Tuning a nanobody against an archaeal PIN domain protein

A tyrosine on a strand near the start of the target chain presents an aromatic ring and a hydroxyl group, with an arginine and a lysine nearby. The target is a PIN domain-containing protein from Archaea, and the binder facing this patch is a nanobody of 116 residues. Every structure and outcome here is a computed prediction, and none has been tested in the laboratory.

Target sequence: MTDYYVFDTYALIEIIKGNENYLPYTNSRIVITSFILAELCYLSIRLYGNKKAYEYVDKYSGFVKGINKEIIKDAMNFRYTNIKKKMSIADCIGYILAKKLSIKFLTGDKEFKNLPNVEFVK

Starting nanobody: EVQLVESGGGLVQPGRSLTLSCAASGFAVSDMIMGWYRQAPGKQRELVAAIEGGRALYADSVKGRFTISRDNAKNSIYLQMNSLRPEDTALYYCAAWNSKTAKVYWGQGTQVTVSS

Co-folded model of the target and the binder:
């Protein structure tokens, strides 16, 4: 199994909190998108305030990889096809990026648990 | 025009070694995340090894047996495959990933068959 993953926002937050279930992934090669970074920033403002949130953005910004219009199109079609699951825009883009790269999407969101190319961790 | 051309596949006996090569054109291999993937019949394509900025990573199933390397002067990457097993039988692909644009380029593949 490779140790390249696309991380969702929850996975990043759980690593920040020191959740031991994520320890195997802390040495992984991290892939995130600017959408996931934006979610991390917003959630971290709510949880920890602006100063901490900006520190986390600075820490994780180096792992941001680009996306293209084809990934955006595929991700939004995927989201619409699964409209009942209430998947976020950021998670759908992250999942489709992982699929295009033939690597796994690391998530604790049960809506993704049974999809291909998912590493589910709670 | 980006091109990736794999070579070095073949039929080998279990326990033997094989070196795969991937010659790149249209870009410098140092500018991309370069990787080897494999696909066995009826299986999903899987990442075997990748190299980014001089750092290599490997699938657990090949750690200690396979080594990825890069030669910037020849604009090529290699996969040294030691202690080959029948379960390593697959079509092996070279891939280049532009991490800024998310564009992935694929070679056509080279077959590795490990059997008695």
């Amino acid at each position: 199994m490779t140790d390249y993953y696309v991380f969702d926002t929850y996975a990043l937050i759980e690593i920040i909190k020191g959740n031991e279930n994520y320890l195997p992934y802390t040495n992984s090669r991290i892939v995130i998108t600017s959408f996931i970074l934006a979610e991390l920033c917003y959630l971290s403002i709510r949880l920890y305030g602006n100063k901490k949130a900006y520190e986390y953005v600075d820490k994780y910004s180096g792992f941001v990889k680009g996306i293209n219009k084809e990934i955006i199109k595929d991700a939004m079609n995927f989201r619409y096809t699964n409209i009942k699951k209430k998947m976020s825009i950021a998670d759908c883009i992250g999942y489709i990026l992982a699929k295009k790269l033939s690597i796994k999407f690391l998530t604790g969101d049960k809506e993704f648990k049974n999809l291909p190319n998912v590493e589910f961790v709670k | 025009e980006v091109q990736l051309v794999e070579s070095g596949g073949g039929l080998v006996q279990p326990g033997r070694s094989l070196t795969l090569s991937c010659a790149a054109s249209g870009f410098a291999v140092s500018d991309m995340i370069m990787g080897w993937y494999r696909q066995a019949p009826g299986k999903q394509r899987e990442l075997v090894a990748a190299i980014e900025g001089g750092r290599a990573l490997y699938a657990d199933s090949v750690k200690g047996r396979f080594t990825i390397s890069r030669d910037n002067a020849k604009n090529s990457i290699y996969l040294q495959m030691n202690s080959l097993r029948p379960e390593d039988t697959a079509l092996y692909y070279c891939a280049a990933w532009n991490s800024k644009t998310a564009k992935v380029y694929w070679g056509q593949g080279t077959q590795v068959t490990v059997s008695s």

Residues are numbered sequentially along each chain, without an antibody numbering scheme. At the start, the binder's CDR2 loop faces the target's Tyr4, Arg29 and Lys65, while its CDR3 loop runs beside the target from Lys65 to Asn68. Each design makes one swap in the incumbent, meaning the best design so far.

What does R55Y do in CDR2? Predicted affinity falls. The binder's Arg55 sits close to the target's Arg29, so removing its positive charge might seem helpful, but with tyrosine the nanobody cannot be placed reliably on the target. Relieving that repulsion is apparently not enough, and the starting design remains the incumbent.

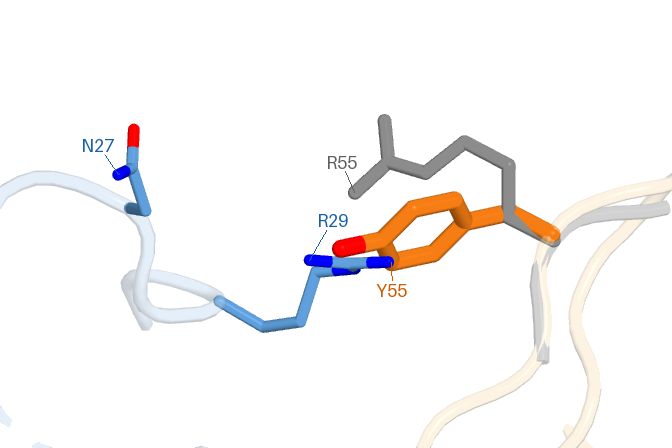
R55Y is laid onto the earlier pose near the target's Asn27 and Arg29, with the old side chain in gray, the new one in orange and target residues in blue. Each close-up shows one of several predicted models, with close polar atoms joined by dashes; the text counts only contacts that most of the models share.

How does K100S fare in CDR3? It is predicted to destabilize the complex and is dropped. The binder's Lys100 only grazes the target's Gly66 and Ile67, yet the serine version has no dependable binding position. Such slight contacts do not explain the loss.

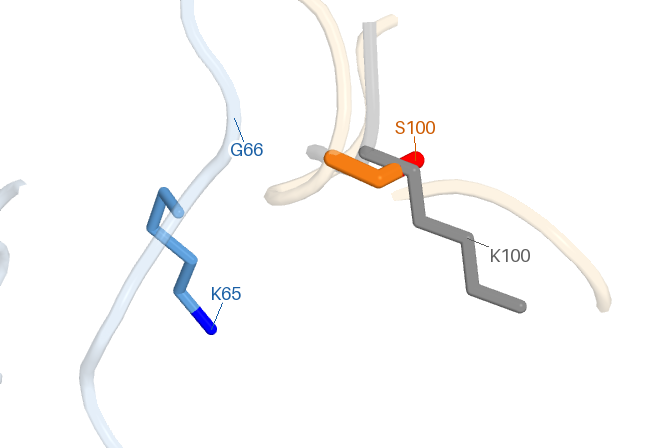
K100S is overlaid on the earlier pose beside the target's Lys65 and Gly66.

What about A102L, further along the same loop? Predicted affinity falls, so alanine stays. The binder's Ala102 rests against the target's Ile67, and with leucine the arrangement of the complex becomes uncertain. A larger hydrophobic group can bury more surface only if there is room, and here there may be none.

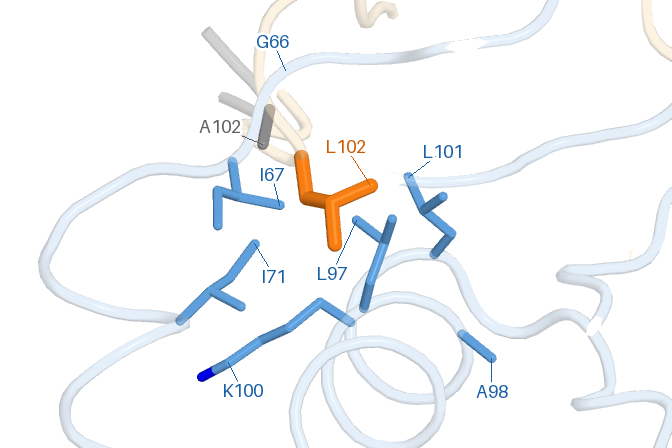
A102L is laid onto the earlier pose among target residues including Ile67, Ile71, Leu97 and Leu101.

What follows from T101H? The swap is predicted to destabilize the complex and is set aside. The binder's Thr101, in CDR3, makes a backbone hydrogen bond with the target's Asn68, while the histidine design yields no trustworthy structure. Histidine has the same backbone atoms, so its ring perhaps disturbs how the loop lies.

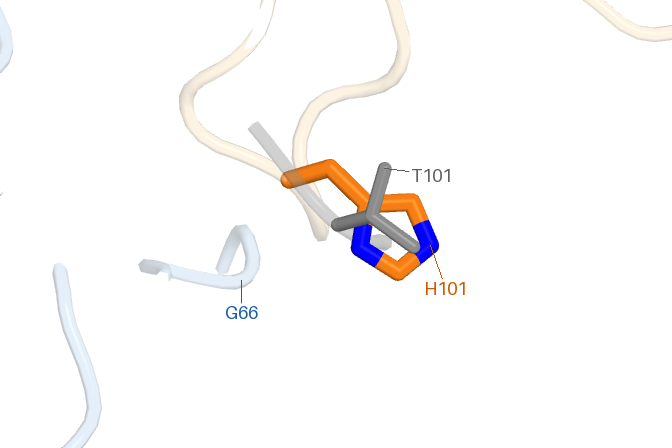
T101H is overlaid on the earlier pose next to the target's Gly66.

How does the complex respond to A102G? Predicted affinity rises, and this design becomes the incumbent. Where alanine leans on the target's Ile67, the binder's Gly102 only brushes Gly66, Ile67, Asn68 and Ile71. The hydrogen bond from the binder's Thr101 to the target's Asn68 now runs backbone to backbone, and the binder's Ile33 and Leu57 gain contact with the target's Tyr4 and Thr2, respectively. Losing the methyl group, or gaining glycine's flexibility, probably lets the main chains settle together.

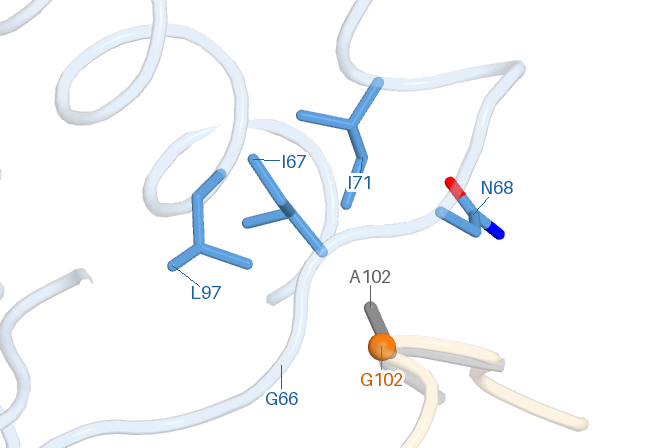
A102G is shown with the target's Gly66, Ile67, Asn68, Ile71 and Leu97.

With Gly102 carried forward, what does S99W do in CDR3? Predicted affinity falls, and serine is kept. The binder's Ser99 lies against the target's Lys65 and shares a backbone hydrogen bond with Gly66. With tryptophan, no clear binding mode emerges, which suggests that so large a ring is hard to fit where the backbones meet.

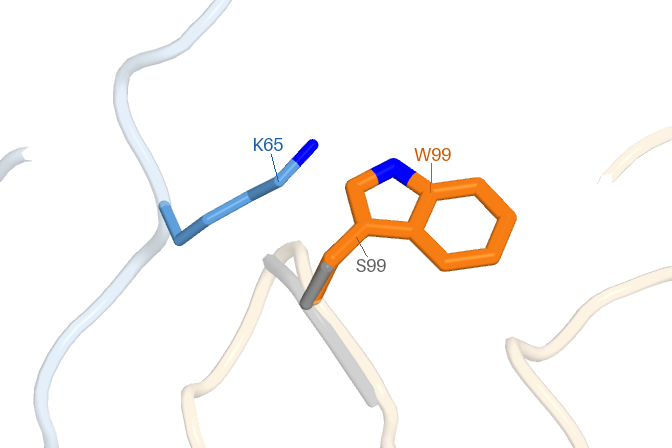
S99W is shown beside the target's Lys65.

What happens with E52D in CDR2? Predicted affinity falls sharply. In the incumbent, the binder's Glu52 hydrogen bonds to the target's Tyr4 and forms salt bridges with Arg29 and Lys65. Aspartate keeps the charge, yet the design cannot be positioned with any certainty. Being one carbon shorter, aspartate probably cannot reach the same partners, and Glu52 stays.

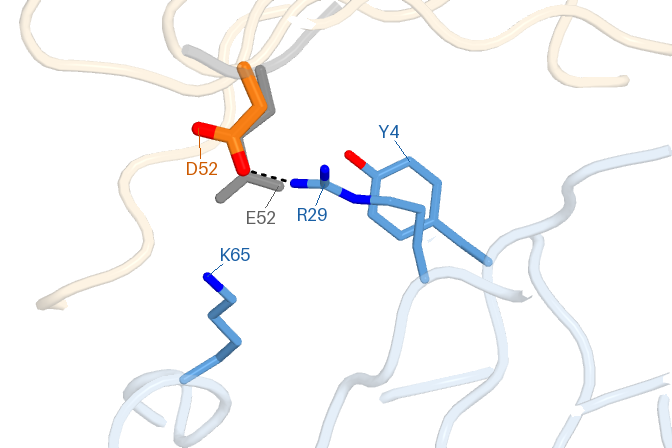
E52D is shown with the target's Tyr4, Arg29 and Lys65.

Where does S99T leave the design? This swap is predicted to destabilize the complex and is not kept. Like serine, the binder's Thr99 touches the target's Lys65 and makes the backbone hydrogen bond to Gly66, so the contacts do not account for the difference. Even one extra methyl group may strain the loop here.

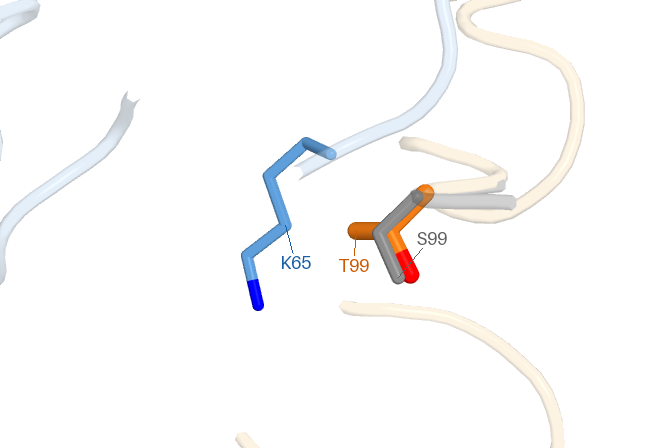
S99T is drawn next to the target's Lys65.

What is the effect of G102Y? Predicted affinity falls steeply, and glycine remains. The binder's Gly102 skims the target's Gly66, Ile67, Asn68 and Ile71, whereas tyrosine gives no credible placement. Light contact need not mean spare room, and the ring probably pushes CDR3 away from the target.

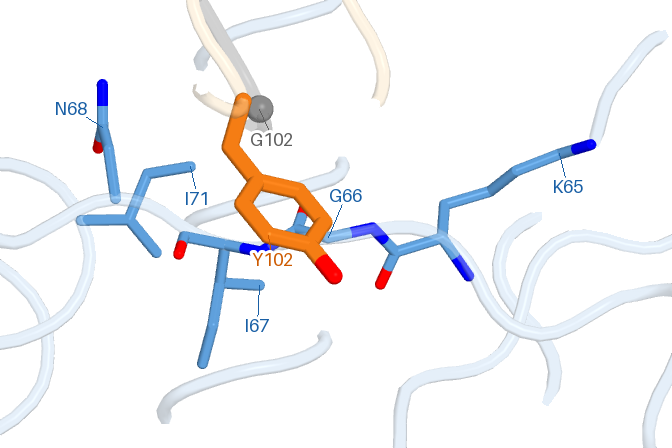
G102Y is laid onto the earlier pose with the target's Lys65, Gly66, Ile67, Asn68 and Ile71.

What comes of K100Y? Predicted affinity falls, and the incumbent stands. The binder's Lys100 makes only glancing contact with the target's Gly66, but tyrosine leaves the nanobody's placement in doubt. Both a small and a large replacement have now fared worse, so lysine may serve the loop in a way its contacts do not reveal.

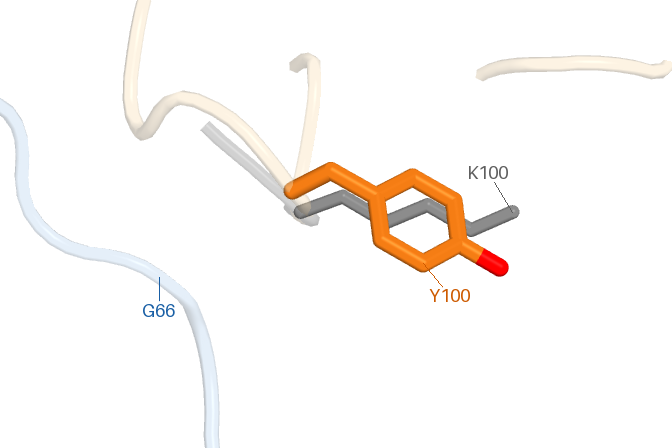
K100Y is shown beside the target's Gly66.

How does E52W turn out? It is predicted to destabilize the complex severely and is discarded. Tryptophan has no negative charge to replace the salt bridges from the binder's Glu52 to the target's Arg29 and Lys65, and no reliable structure results. A bulky ring seems ill suited to this positively charged spot.

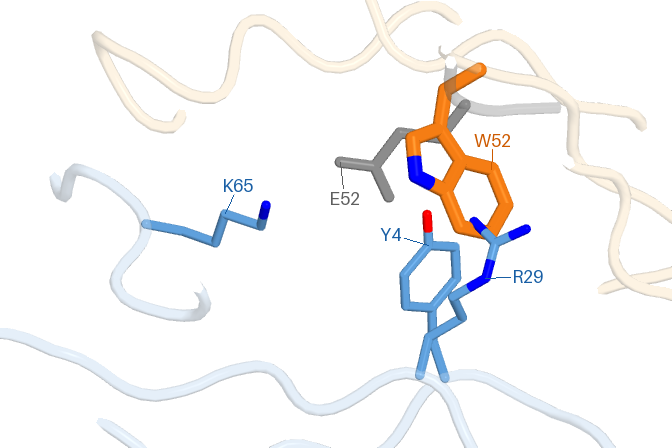
E52W is overlaid on the earlier pose with the target's Tyr4, Arg29 and Lys65.

What does L57S do in CDR2? Predicted affinity rises markedly, making this the new incumbent. The binder's Leu57 presses on the target's Thr2, Asp3, Tyr4 and Arg29, while serine rests only on Asp3. The binder's Ile33 loses touch with the target's Tyr4, and its framework residue Leu47 gains contact with the target's Ile103. A small polar side chain probably suits these largely polar neighbours better than leucine does, even though it touches fewer of them.

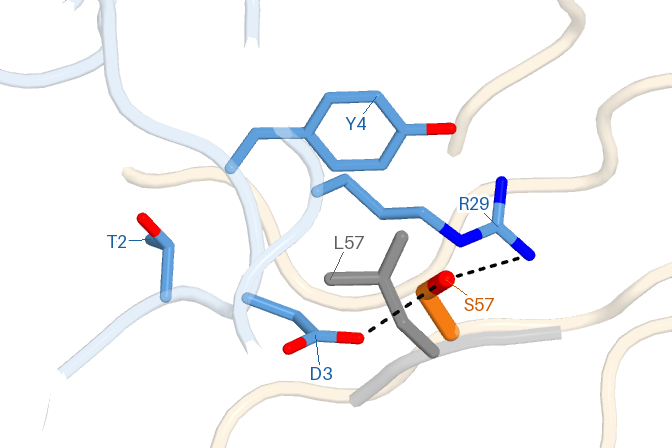
L57S is shown with the target's Thr2, Asp3, Tyr4 and Arg29.

With Ser57 and Gly102 in place, how does E52M fare? Predicted affinity falls a long way, so glutamate is retained. Methionine is long and flexible, but it lacks the carboxylate with which the binder's Glu52 engages the target's Tyr4, Arg29 and Lys65, and the binding mode becomes unclear. Taken with aspartate and tryptophan, this suggests that the position needs both reach and negative charge.

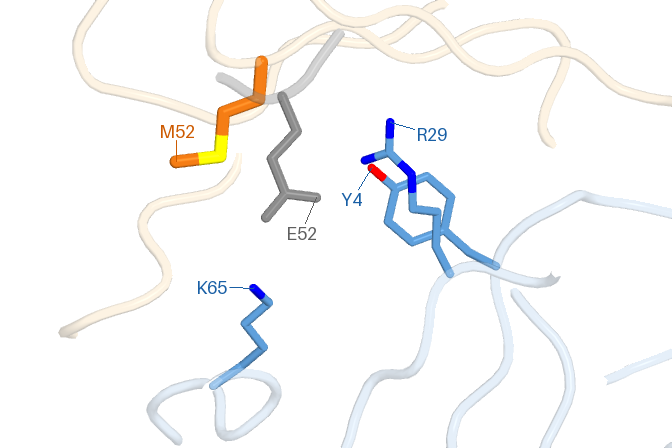
E52M is laid onto the earlier pose beside the target's Tyr4, Arg29 and Lys65.

What about A50V, also in CDR2? The swap is predicted to destabilize the complex greatly, and alanine stays. Both the binder's Ala50 and its valine replacement sit against the target's Tyr4, but with valine the binder's Leu47 loses its own contact with that ring. The two added methyl groups may wedge the surfaces apart.

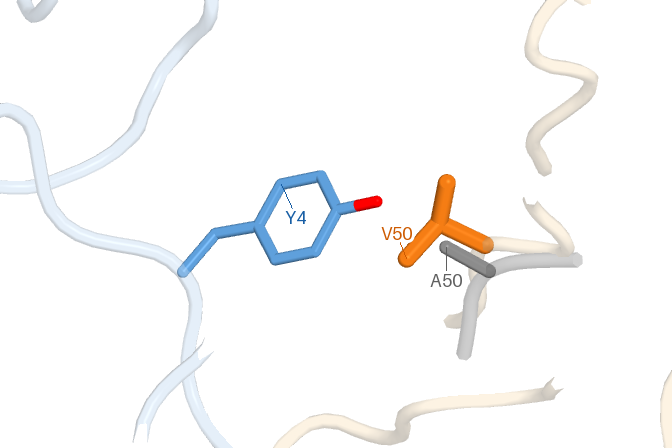
A50V is drawn with the target's Tyr4.

What does reversing a charge with R55E do? Predicted affinity stays about level, and the incumbent keeps arginine. The binder's Arg55 lies against the target's like-charged Arg29, whereas Glu55 forms a salt bridge and a backbone hydrogen bond with it. The binder's Trp97 also picks up contact with the target's Tyr4. These additions bring no clear benefit, perhaps because pairing charges at a surface costs them their interactions with water.

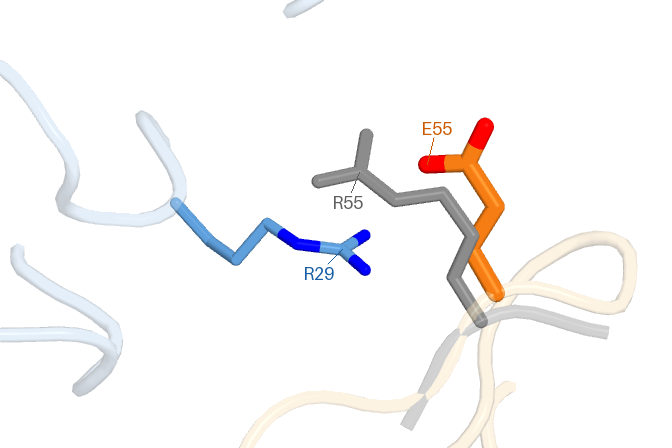
R55E is shown next to the target's Arg29.

Back in CDR3, what follows from G102F? Predicted affinity falls heavily, and the swap is dropped. The faint contacts of the binder's Gly102 around the target's Ile67 give way to a complex of doubtful geometry. Phenylalanine is tyrosine without the hydroxyl, so their shared result points to bulk as the likely problem.

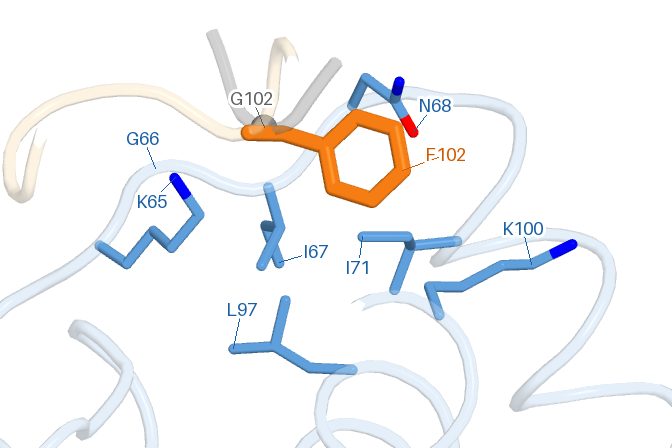
G102F is shown among target residues including Gly66, Ile67, Asn68, Ile71 and Leu97.

How does R55Y behave in the present incumbent? It is predicted to destabilize the complex strongly and is not kept. This time the nanobody can be placed, and its Tyr55 rests on the target's Arg29 as arginine does, without the opposing positive charge. The contacts leave the loss unexplained, though the position may prefer a flexible, charged side chain of either sign to a rigid ring.

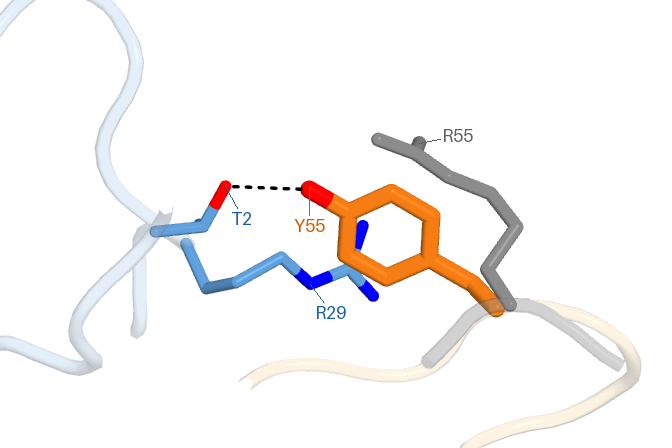
R55Y is drawn with the target's Thr2 and Arg29.

What happens with A59M in CDR2? Predicted affinity is essentially unchanged, so alanine remains. The binder's Ala59 hardly reaches the target's Met1 and Thr2, while methionine settles against Thr2. Chain ends are often mobile, which may be why extra contact there counts for little.

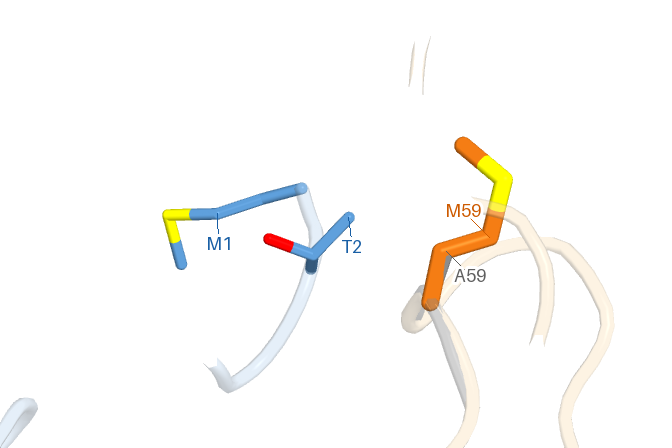
A59M is shown beside the target's Met1 and Thr2.

What does K103D do in CDR3? It is predicted to stabilize the complex, and the design becomes the incumbent. The binder's Lys103 scarcely meets the target's Asn68, but Asp103 hydrogen bonds to it, and the binder's Trp97 gains contact with the target's Tyr4. Aspartate's short side chain seems well placed to accept that bond, and shedding positive charge may also help near the target's lysines.

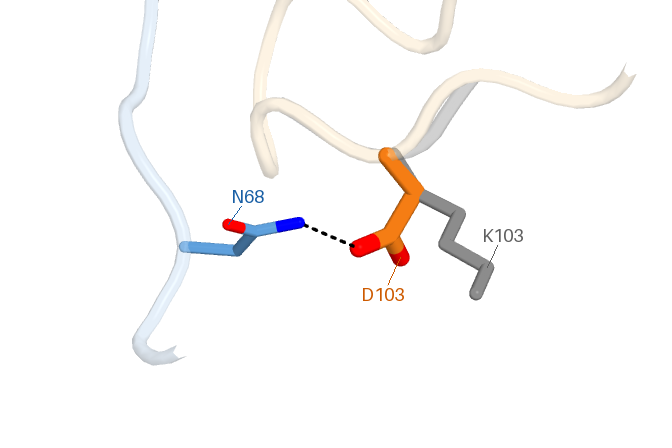
K103D is drawn next to the target's Asn68.

The best design overall is L57S/A102G/K103D. Its predicted affinity is far above that of the start, and its interface is modelled with confidence.

Final nanobody: EVQLVESGGGLVQPGRSLTLSCAASGFAVSDMIMGWYRQAPGKQRELVAAIEGGRASYADSVKGRFTISRDNAKNSIYLQMNSLRPEDTALYYCAAWNSKTGDVYWGQGTQVTVSS

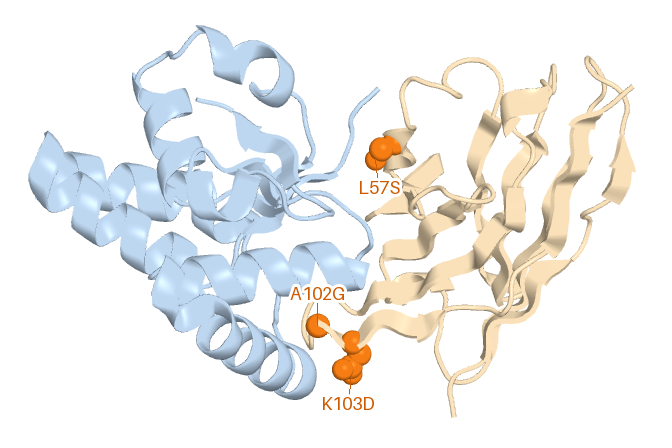
The whole final complex is shown with the target in pale blue, the binder in pale orange and the side chains changed by L57S/A102G/K103D as orange spheres.

The predictions favor a binder that surrounds the target's Tyr4 closely without crowding it. Glutamate at binder position 52 links that tyrosine with the target's Arg29 and Lys65, and the shorter or uncharged replacements tried all cost a great deal. Beside it, the preferred residues are small: alanine at 50, and serine at 57, which hydrogen bonds to the target's Arg29 in the final model. Binder position 55 accepts arginine or glutamate, while tyrosine is disfavored.

Along the target's loop from Lys65 to Asn68, the predictions favor a slim CDR3 that pairs backbone to backbone. That means the binder's Ser99 and Thr101 for the main-chain hydrogen bonds, Lys100 left in place, glycine at 102, and aspartate at 103 to meet the target's Asn68.

The binder's Trp97 supplies a broad hydrophobic contact with the target's Tyr4, Val31, Lys65 and Leu101, and its Tyr37, Arg45, Leu47, Val104 and Trp106 cover the target from Leu101 to Ile103. No design varies these residues, so their importance is inferred from the modelled contacts alone. Above all, the predictions favor keeping the binder's Glu52 and avoiding added bulk at its positions 50, 57, 99 and 102.